The surface that the binder covered, on a bacterial ThiS family protein, was a patch of β-strands carrying aromatic and aliphatic side chains. Loops and a short stretch of helix surrounded it with more polar and charged residues.

Target sequence: MPTVHFTANLQRHVACPTTTVEGATVGEVLAAVFDQNPRLRGYVLDEQGAVRKHMNVFVDGQQIRDRVGLGDAVTPASEIYVIQALSGG

The binder was a nanobody (VHH), starting from: QWQLVESGGGLVQAGGSLRLSCTASGFTFSFVLKAWYRQTAGNEREWVAFIEEDGGTIYAKSVKGRFTISRDNAKNTVYLQMNSLKPEDTAVYYCATFDYDEDEDDFDFYWGQGTPVTVSS

The two are predicted to dock like this:
Amino acid sequence: MPTVHFTANLQRHVACPTTTVEGATVGEVLAAVFDQNPRLRGYVLDEQGAVRKHMNVFVDGQQIRDRVGLGDAVTPASEIYVIQALSGG
Amino acid sequence: QWQLVESGGGLVQAGGSLRLSCTASGFTFSFVLKAWYRQTAGNEREWVAFIEEDGGTIYAKSVKGRFTISRDNAKNTVYLQMNSLKPEDTAVYYCATFDYDEDEDDFDFYWGQGTPVTVSS
Repeated sequence: MPTVHFTANLQRHVACPTTTVEGATVGEVLAAVFDQNPRLRGYVLDEQGAVRKHMNVFVDGQQIRDRVGLGDAVTPASEIYVIQALSGG
Repeated sequence: QWQLVESGGGLVQAGGSLRLSCTASGFTFSFVLKAWYRQTAGNEREWVAFIEEDGGTIYAKSVKGRFTISRDNAKNTVYLQMNSLKPEDTAVYYCATFDYDEDEDDFDFYWGQGTPVTVSS
């Protein structure tokens, strides 16, 4: 099962411990995370279901390419990082 | 103009240590996420470590426990302390940051020139 990690910045606003879930795409993985942690969804996705402008998602160290459809492939060994990027000024 | 400049790479024997440095000029490093990536010939760059603006650190599985990312905000510099080096760590190491681009409503990645590291067996 892929492992999902969250940055410390996001954890200040909502409890989101590292977790493992089933899924073959970023979208499936995130949906499984939100099913168990519904408050997290609004911090990560916008009202249209796309990754929020200030959020970034990495799969095995690579930024995802499909921020709207969330179709990037995920394997059972994948490490997924959800990072709240804050602008430098 | 801003830029990122890496240094500290070189040749080292397996089991040895190196400390890489990356200094930003033209912008302030302290308010952005900072990263180290590495790349071997013929492969995509792979993530090594992040350090967040508040000091939180995140490591790739392959380097956790051996590498330490740190920063010196007064010197506008991020470091990668690499211990217990293995031949598999041989790569060009890149300093990177990414920032939110208001005009594109997306993230721009900024890379240094890279510093080569060779770990001999």

All binding outcomes and structures described here came from computation, and none was measured. Residues were numbered sequentially along each chain, without an antibody numbering scheme. Every edit was made in the binder, and each mutant was compared with the parent sequence, meaning the best design up to that point.

## Mutant 1

The CDR3 edits F98->D and F109->Y lowered predicted affinity. Both made a hydrophobic position more polar, but neither the starting design nor the mutant could be placed reliably on the target, so no contact explained the loss.

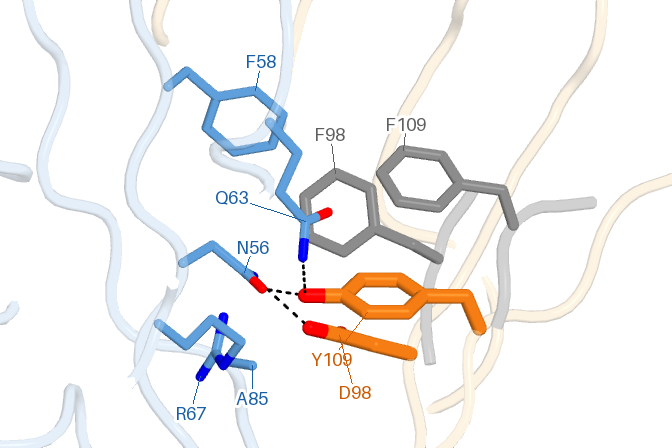
F98->D and F109->Y near target N56, F58 and Q63, with old side chains in gray, new ones in orange and target residues in blue. Each close-up shows one of several predicted models, with close polar atoms joined by dashes; some don't hold up in repeat predictions, and the text doesn't count them.

## Mutant 2

With D105->L and F107->H, the nanobody underperformed in silico. CDR3 lost a negative charge and traded a phenyl ring for a more polar imidazole. The binding geometry remained uncertain, and either edit could have been responsible.

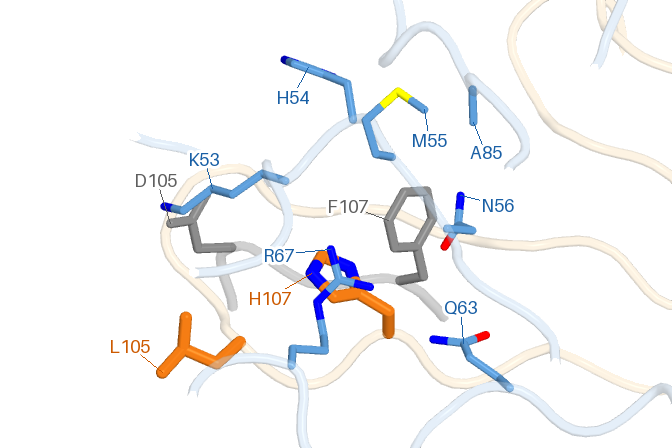
D105->L and F107->H near target K53, H54, M55 and N56.

## Mutant 3

D54->W, in CDR2, was predicted to be harmful. Without a dependable model of the complex, the added bulk and the lost charge were both possible causes.

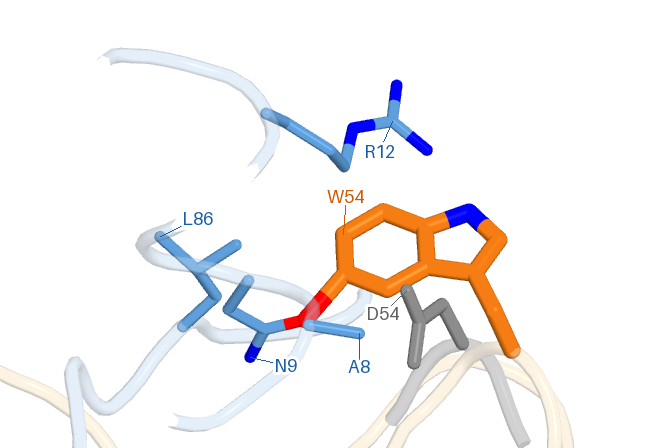
D54->W near target A8, N9, R12 and L86.

## Mutant 4

D54->E left predicted affinity about unchanged and was not kept. The complex was still unresolved, but the contrast with tryptophan suggested that this position tolerated an acid better than a large ring.

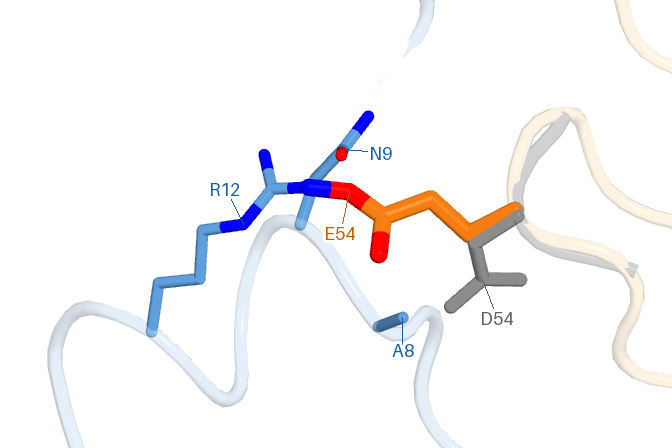
D54->E near target A8, N9 and R12, with the old binder overlaid on the new pose.

## Mutant 5

Together, F31->Y in CDR1 and F107->Y in CDR3 were predicted to be harmless. Each added a hydroxyl to an existing ring. No clear binding mode emerged, and the parent sequence stayed as it was.

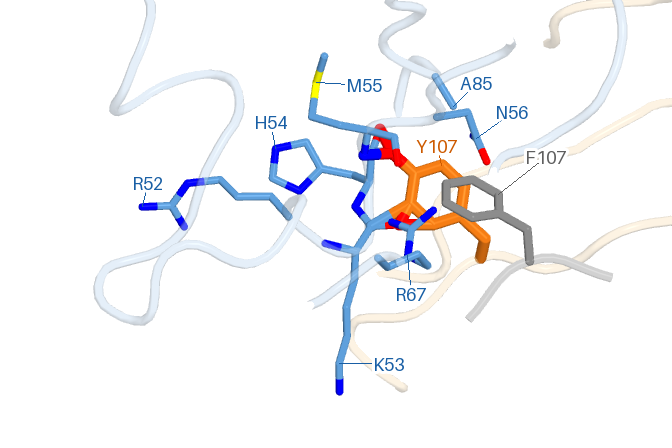
F107->Y near target K53, H54, M55 and N56.

## Mutant 6

The combination of F98->L, D105->E and F107->Y performed about like the parent sequence in silico and was set aside. These CDR3 positions stayed hydrophobic, acidic and aromatic, respectively, and the binder's placement stayed uncertain.

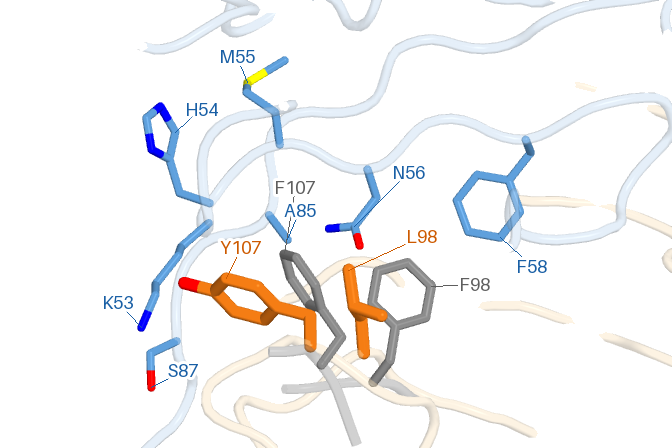
F98->L and F107->Y near target H54, N56, F58 and A85.

## Mutant 7

Predicted affinity hardly moved with E53->D and F107->Y. Shortening a CDR2 acid while adding a hydroxyl in CDR3 gave no trustworthy contacts to interpret, and neither edit was retained.

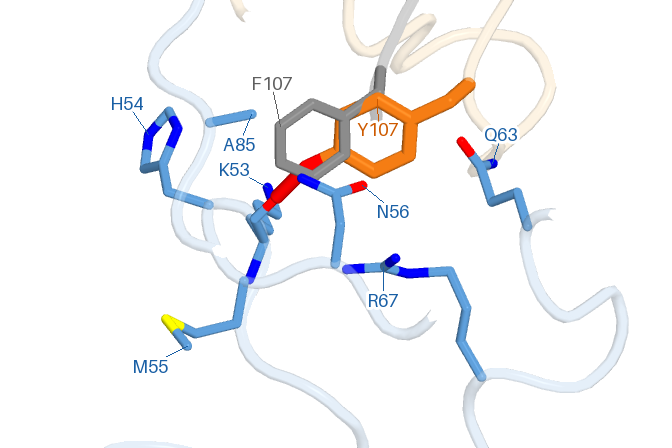
F107->Y near target H54, M55, N56 and A85.

## Mutant 8

E52->D raised predicted affinity and entered the parent sequence. The nanobody now had a well-defined position, with D52 in CDR2 hydrogen bonding to target Y81. The side chain kept its charge and lost only a methylene, so its shorter reach probably placed the carboxylate better against the tyrosine hydroxyl.

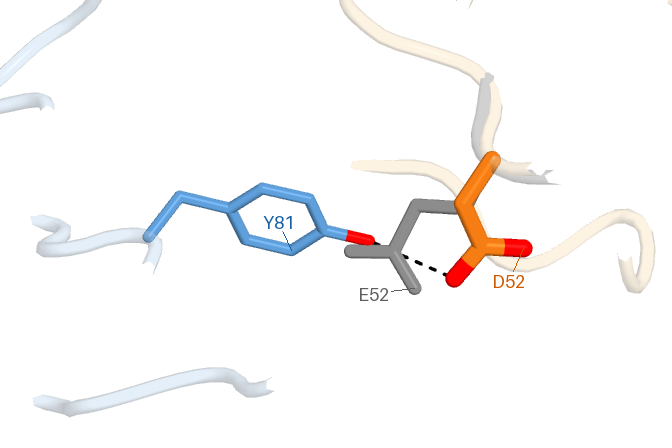
E52->D beside target Y81, with the old binder overlaid on the new pose.

## Mutant 9

I58->V, F98->Y and E102->D were predicted to be neutral as a set and were not kept. Binder V58 still lay against target H5 and Y81. Y98 kept the contact with target F58, added packing against Q63 and hydrogen bonded to N56 and Q63, while D102 lost a marginal contact with target S87.

The binder also shifted: its V32 reached target A85, but Y100 left target K53 and H54, and F107 left target N56. The gains and losses may have cancelled.

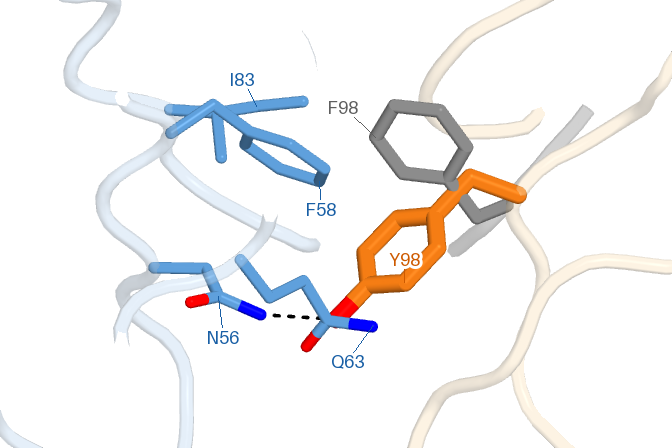
F98->Y near target N56, F58, Q63 and I83.

## Mutant 10

After F50->G, predicted affinity was far lower. The CDR2 phenyl ring had rested against target F58, G61 and Y81, and without it the binder had no reliable placement. Glycine presumably left this aromatic patch uncovered and may also have loosened the backbone.

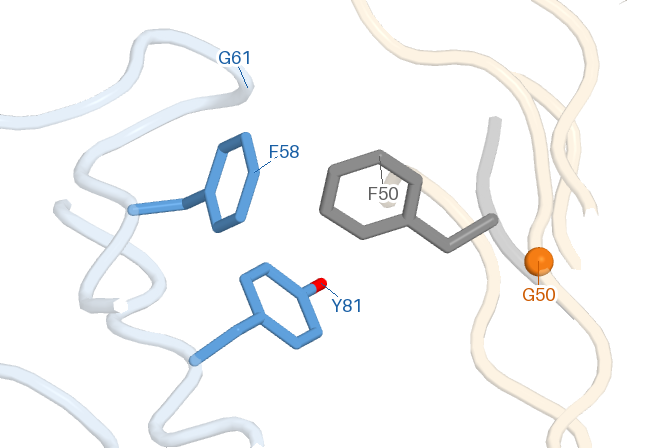
F50->G near target F58, G61 and Y81.

## Mutant 11

E53->D with D99->Q roughly matched the parent sequence in silico and did not replace it. Binder E53 had only grazed target N9, whereas D53 lay against target L86. Position 99 in CDR3 merely brushed the target's C-terminal tail before and after, suggesting a peripheral role.

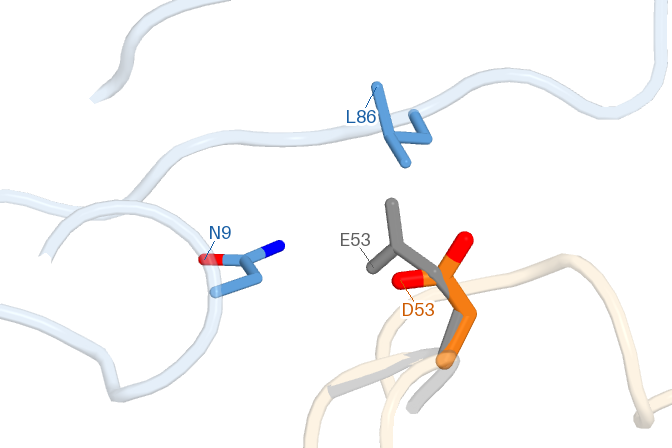
E53->D near target N9 and L86, with the old binder overlaid on the new pose.

## Mutant 12

F98->L alone was predicted to be helpful and was carried forward. Leucine preserved the contact with target F58, while binder V32 gained target I83 and A85, and framework W47 gained target E79. The smaller hydrophobe may have let neighbouring residues settle closer. Mutant 6 had included this edit without benefit, perhaps because it lacked D52 or carried other edits.

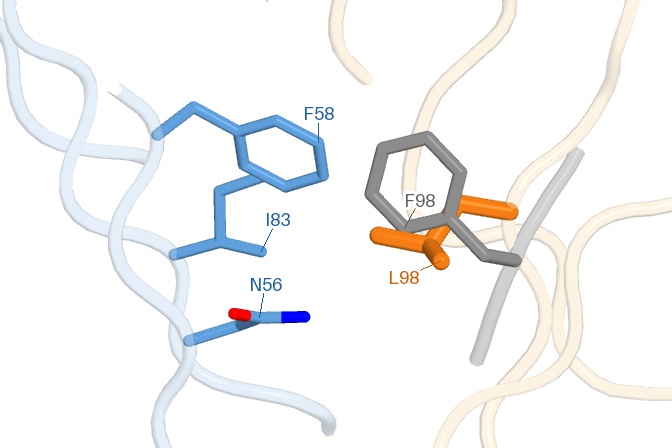
F98->L near target N56, F58 and I83.

## Mutant 13

The mutant carrying F50->N and D52->F underperformed in silico. N50 exchanged the ring's packing for a hydrogen bond to the backbone of target G61. F52 lost the hydrogen bond to target Y81 and instead lay against F58, Y81 and I83. Binder L33 lost target Y81 and I83, and binder I58 replaced W47 against target E79. The new ring apparently compensated only partly for what was removed.

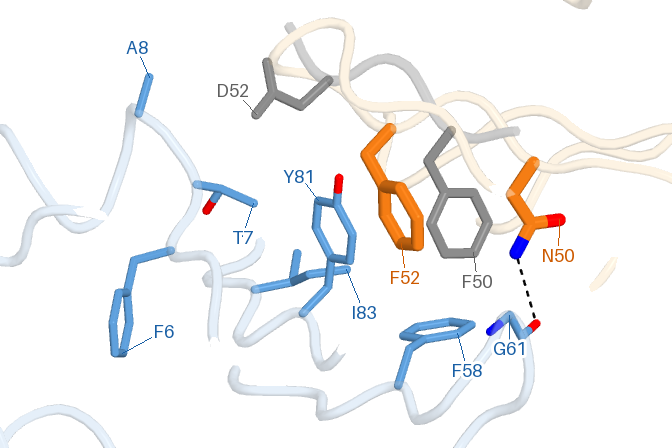
F50->N and D52->F near target F58, G61, Y81 and I83.

## Mutant 14

F50->N with E102->Q was predicted to be very harmful. F50 had covered the aromatic patch, and E102 had touched target S87 and hydrogen bonded to the G88 backbone. The mutant could not be positioned with confidence. Losing the ring was a plausible cause, although neutralizing E102 may have contributed.

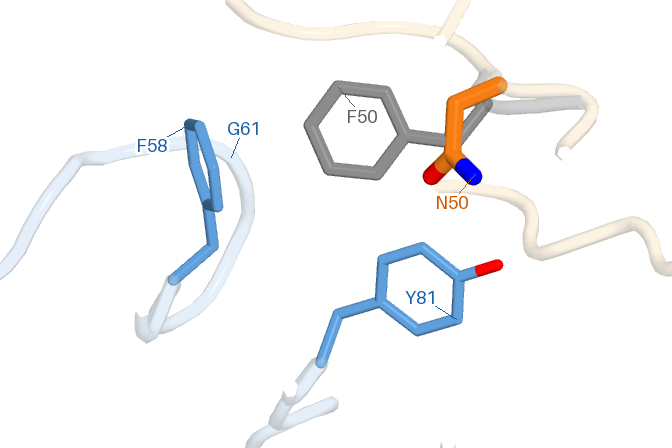
F50->N near target F58, G61 and Y81, with the mutant overlaid on the earlier pose.

## Mutant 15

D54->E, made in the current parent sequence, left predicted affinity essentially level and was not adopted. D54 had touched target A8, whereas E54 reached target N9 and R12, forming a salt bridge with the latter. Losses elsewhere may have offset this: binder V32, F50 and K61 parted from target I83, G61 and A77, respectively.

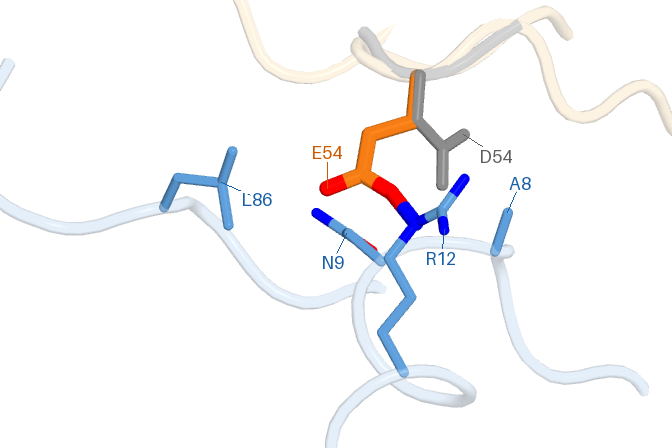
D54->E near target A8, N9 and R12, with the old binder overlaid on the new pose.

## Mutant 16

F50->H, I58->N and F107->E together gave much lower predicted affinity. Binder F50 had contacted target F58, G61 and Y81, binder I58 had met H5 and Y81, and binder F107 had covered H54, M55, N56 and A85. No dependable complex remained. Polar replacements probably suited these packing sites poorly, but their separate costs were unknown.

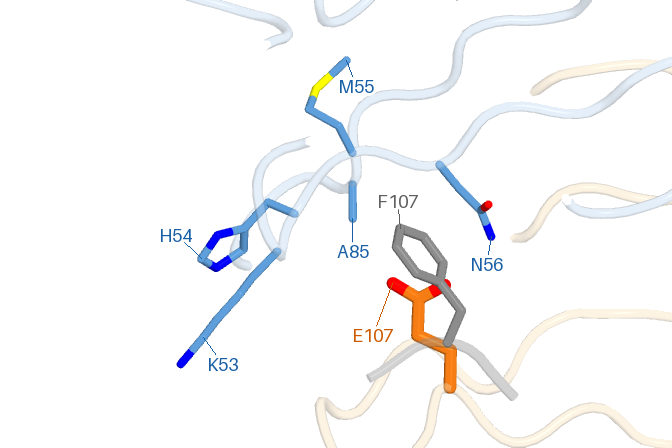
F107->E near target H54, M55, N56 and A85, with the mutant overlaid on the earlier pose.

## Mutant 17

The Y100->Q mutant underperformed severely in silico. This CDR3 tyrosine had hydrogen bonded to target H54 and rested against H54 and A85, and with glutamine the binding mode became uncertain. Because glutamine also offered hydrogen bonding groups, the ring's shape and reach were probably what mattered.

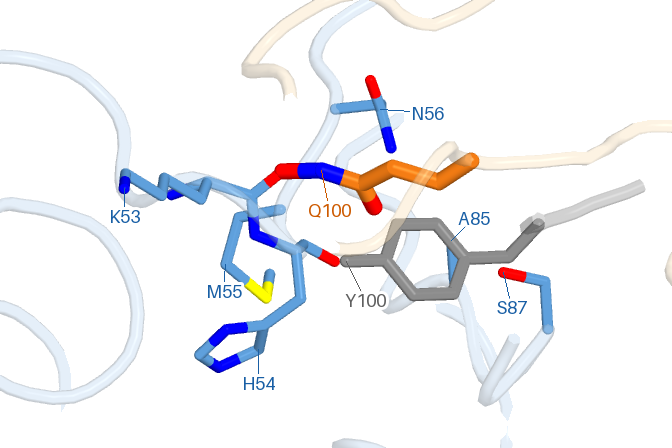
Y100->Q near target K53, H54 and A85.

## Mutant 18

Predicted affinity was higher with D105->E, D106->E and F109->M, and all three joined the parent sequence. E105 preserved the packing and salt bridge with target K53, while position 106 made no lasting contact in either form. M109 stayed against target F58 but lost Q63. These CDR3 contacts did not explain the gain or single out an edit.

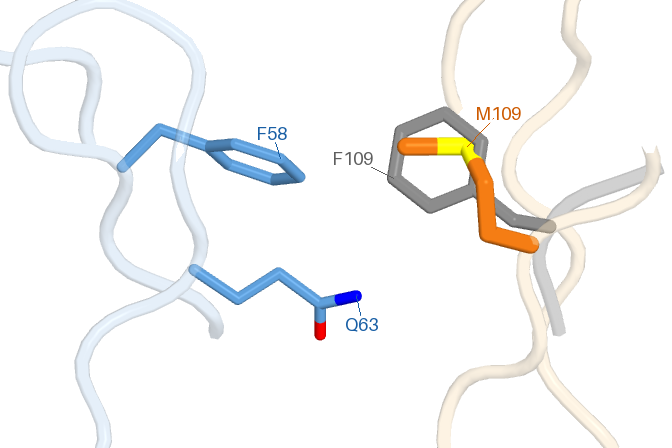
F109->M near target F58 and Q63.

## Mutant 19

With F29->H and F31->I, the nanobody outperformed the parent sequence in silico, and both edits were kept. Neither CDR1 position made a persistent target contact before or after. Binder D52 gained target T7, while V32 lost target I83 and M109 lost target F58. Any benefit was presumably indirect, perhaps through loop shape.

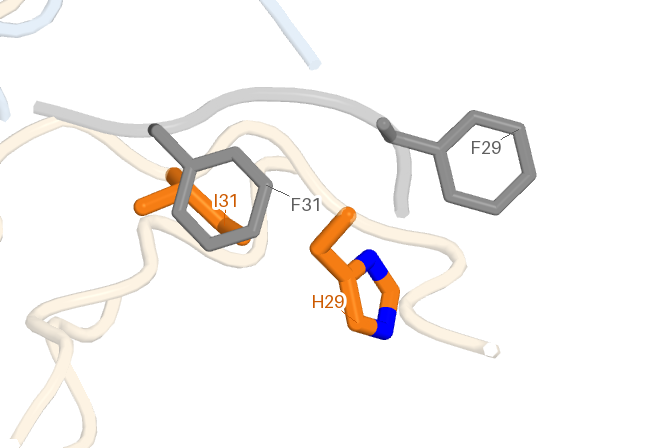
F29->H and F31->I, with no target residue close enough to be drawn.

## What the predictions favored

Mutant 19 was the best design overall, with a confidently modelled interface and far higher predicted affinity than the start. It carried F29->H, F31->I, E52->D, F98->L, D105->E, D106->E and F109->M.

Final sequence: QWQLVESGGGLVQAGGSLRLSCTASGFTHSIVLKAWYRQTAGNEREWVAFIDEDGGTIYAKSVKGRFTISRDNAKNTVYLQMNSLKPEDTAVYYCATLDYDEDEEEFDMYWGQGTPVTVSS

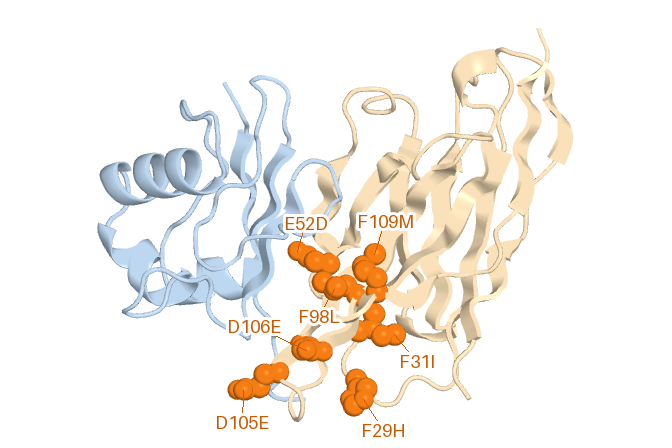
The whole final complex, with the target in pale blue, the binder in pale orange and side chains that differ from the start as orange spheres.

The predictions favored hydrophobic cover over the target's strands around F58, Y81 and I83, supplied by binder L33, F50, I58 and L98. Single edits gave the clearest support to phenylalanine at 50, leucine over phenylalanine at 98, a short acid at 52 facing target Y81, and tyrosine at 100 against target H54 and A85. Binder F107 shared that last site, although it was never edited alone. Framework Y37 and W47 covered the target loop around G61.

At the rim, the favored design paired binder acids at 54 and 105 with target R12 and K53, respectively. The predictions argued against glycine or polar residues at 50, glutamine at 100 and, less securely, tryptophan at 54. Extra hydrogen bonds or a new salt bridge brought no predicted gain in mutants 9 and 15, where packing was lost elsewhere, so the safer edits preserved the aromatic contacts at 50 and 100 and adjusted side-chain size around them.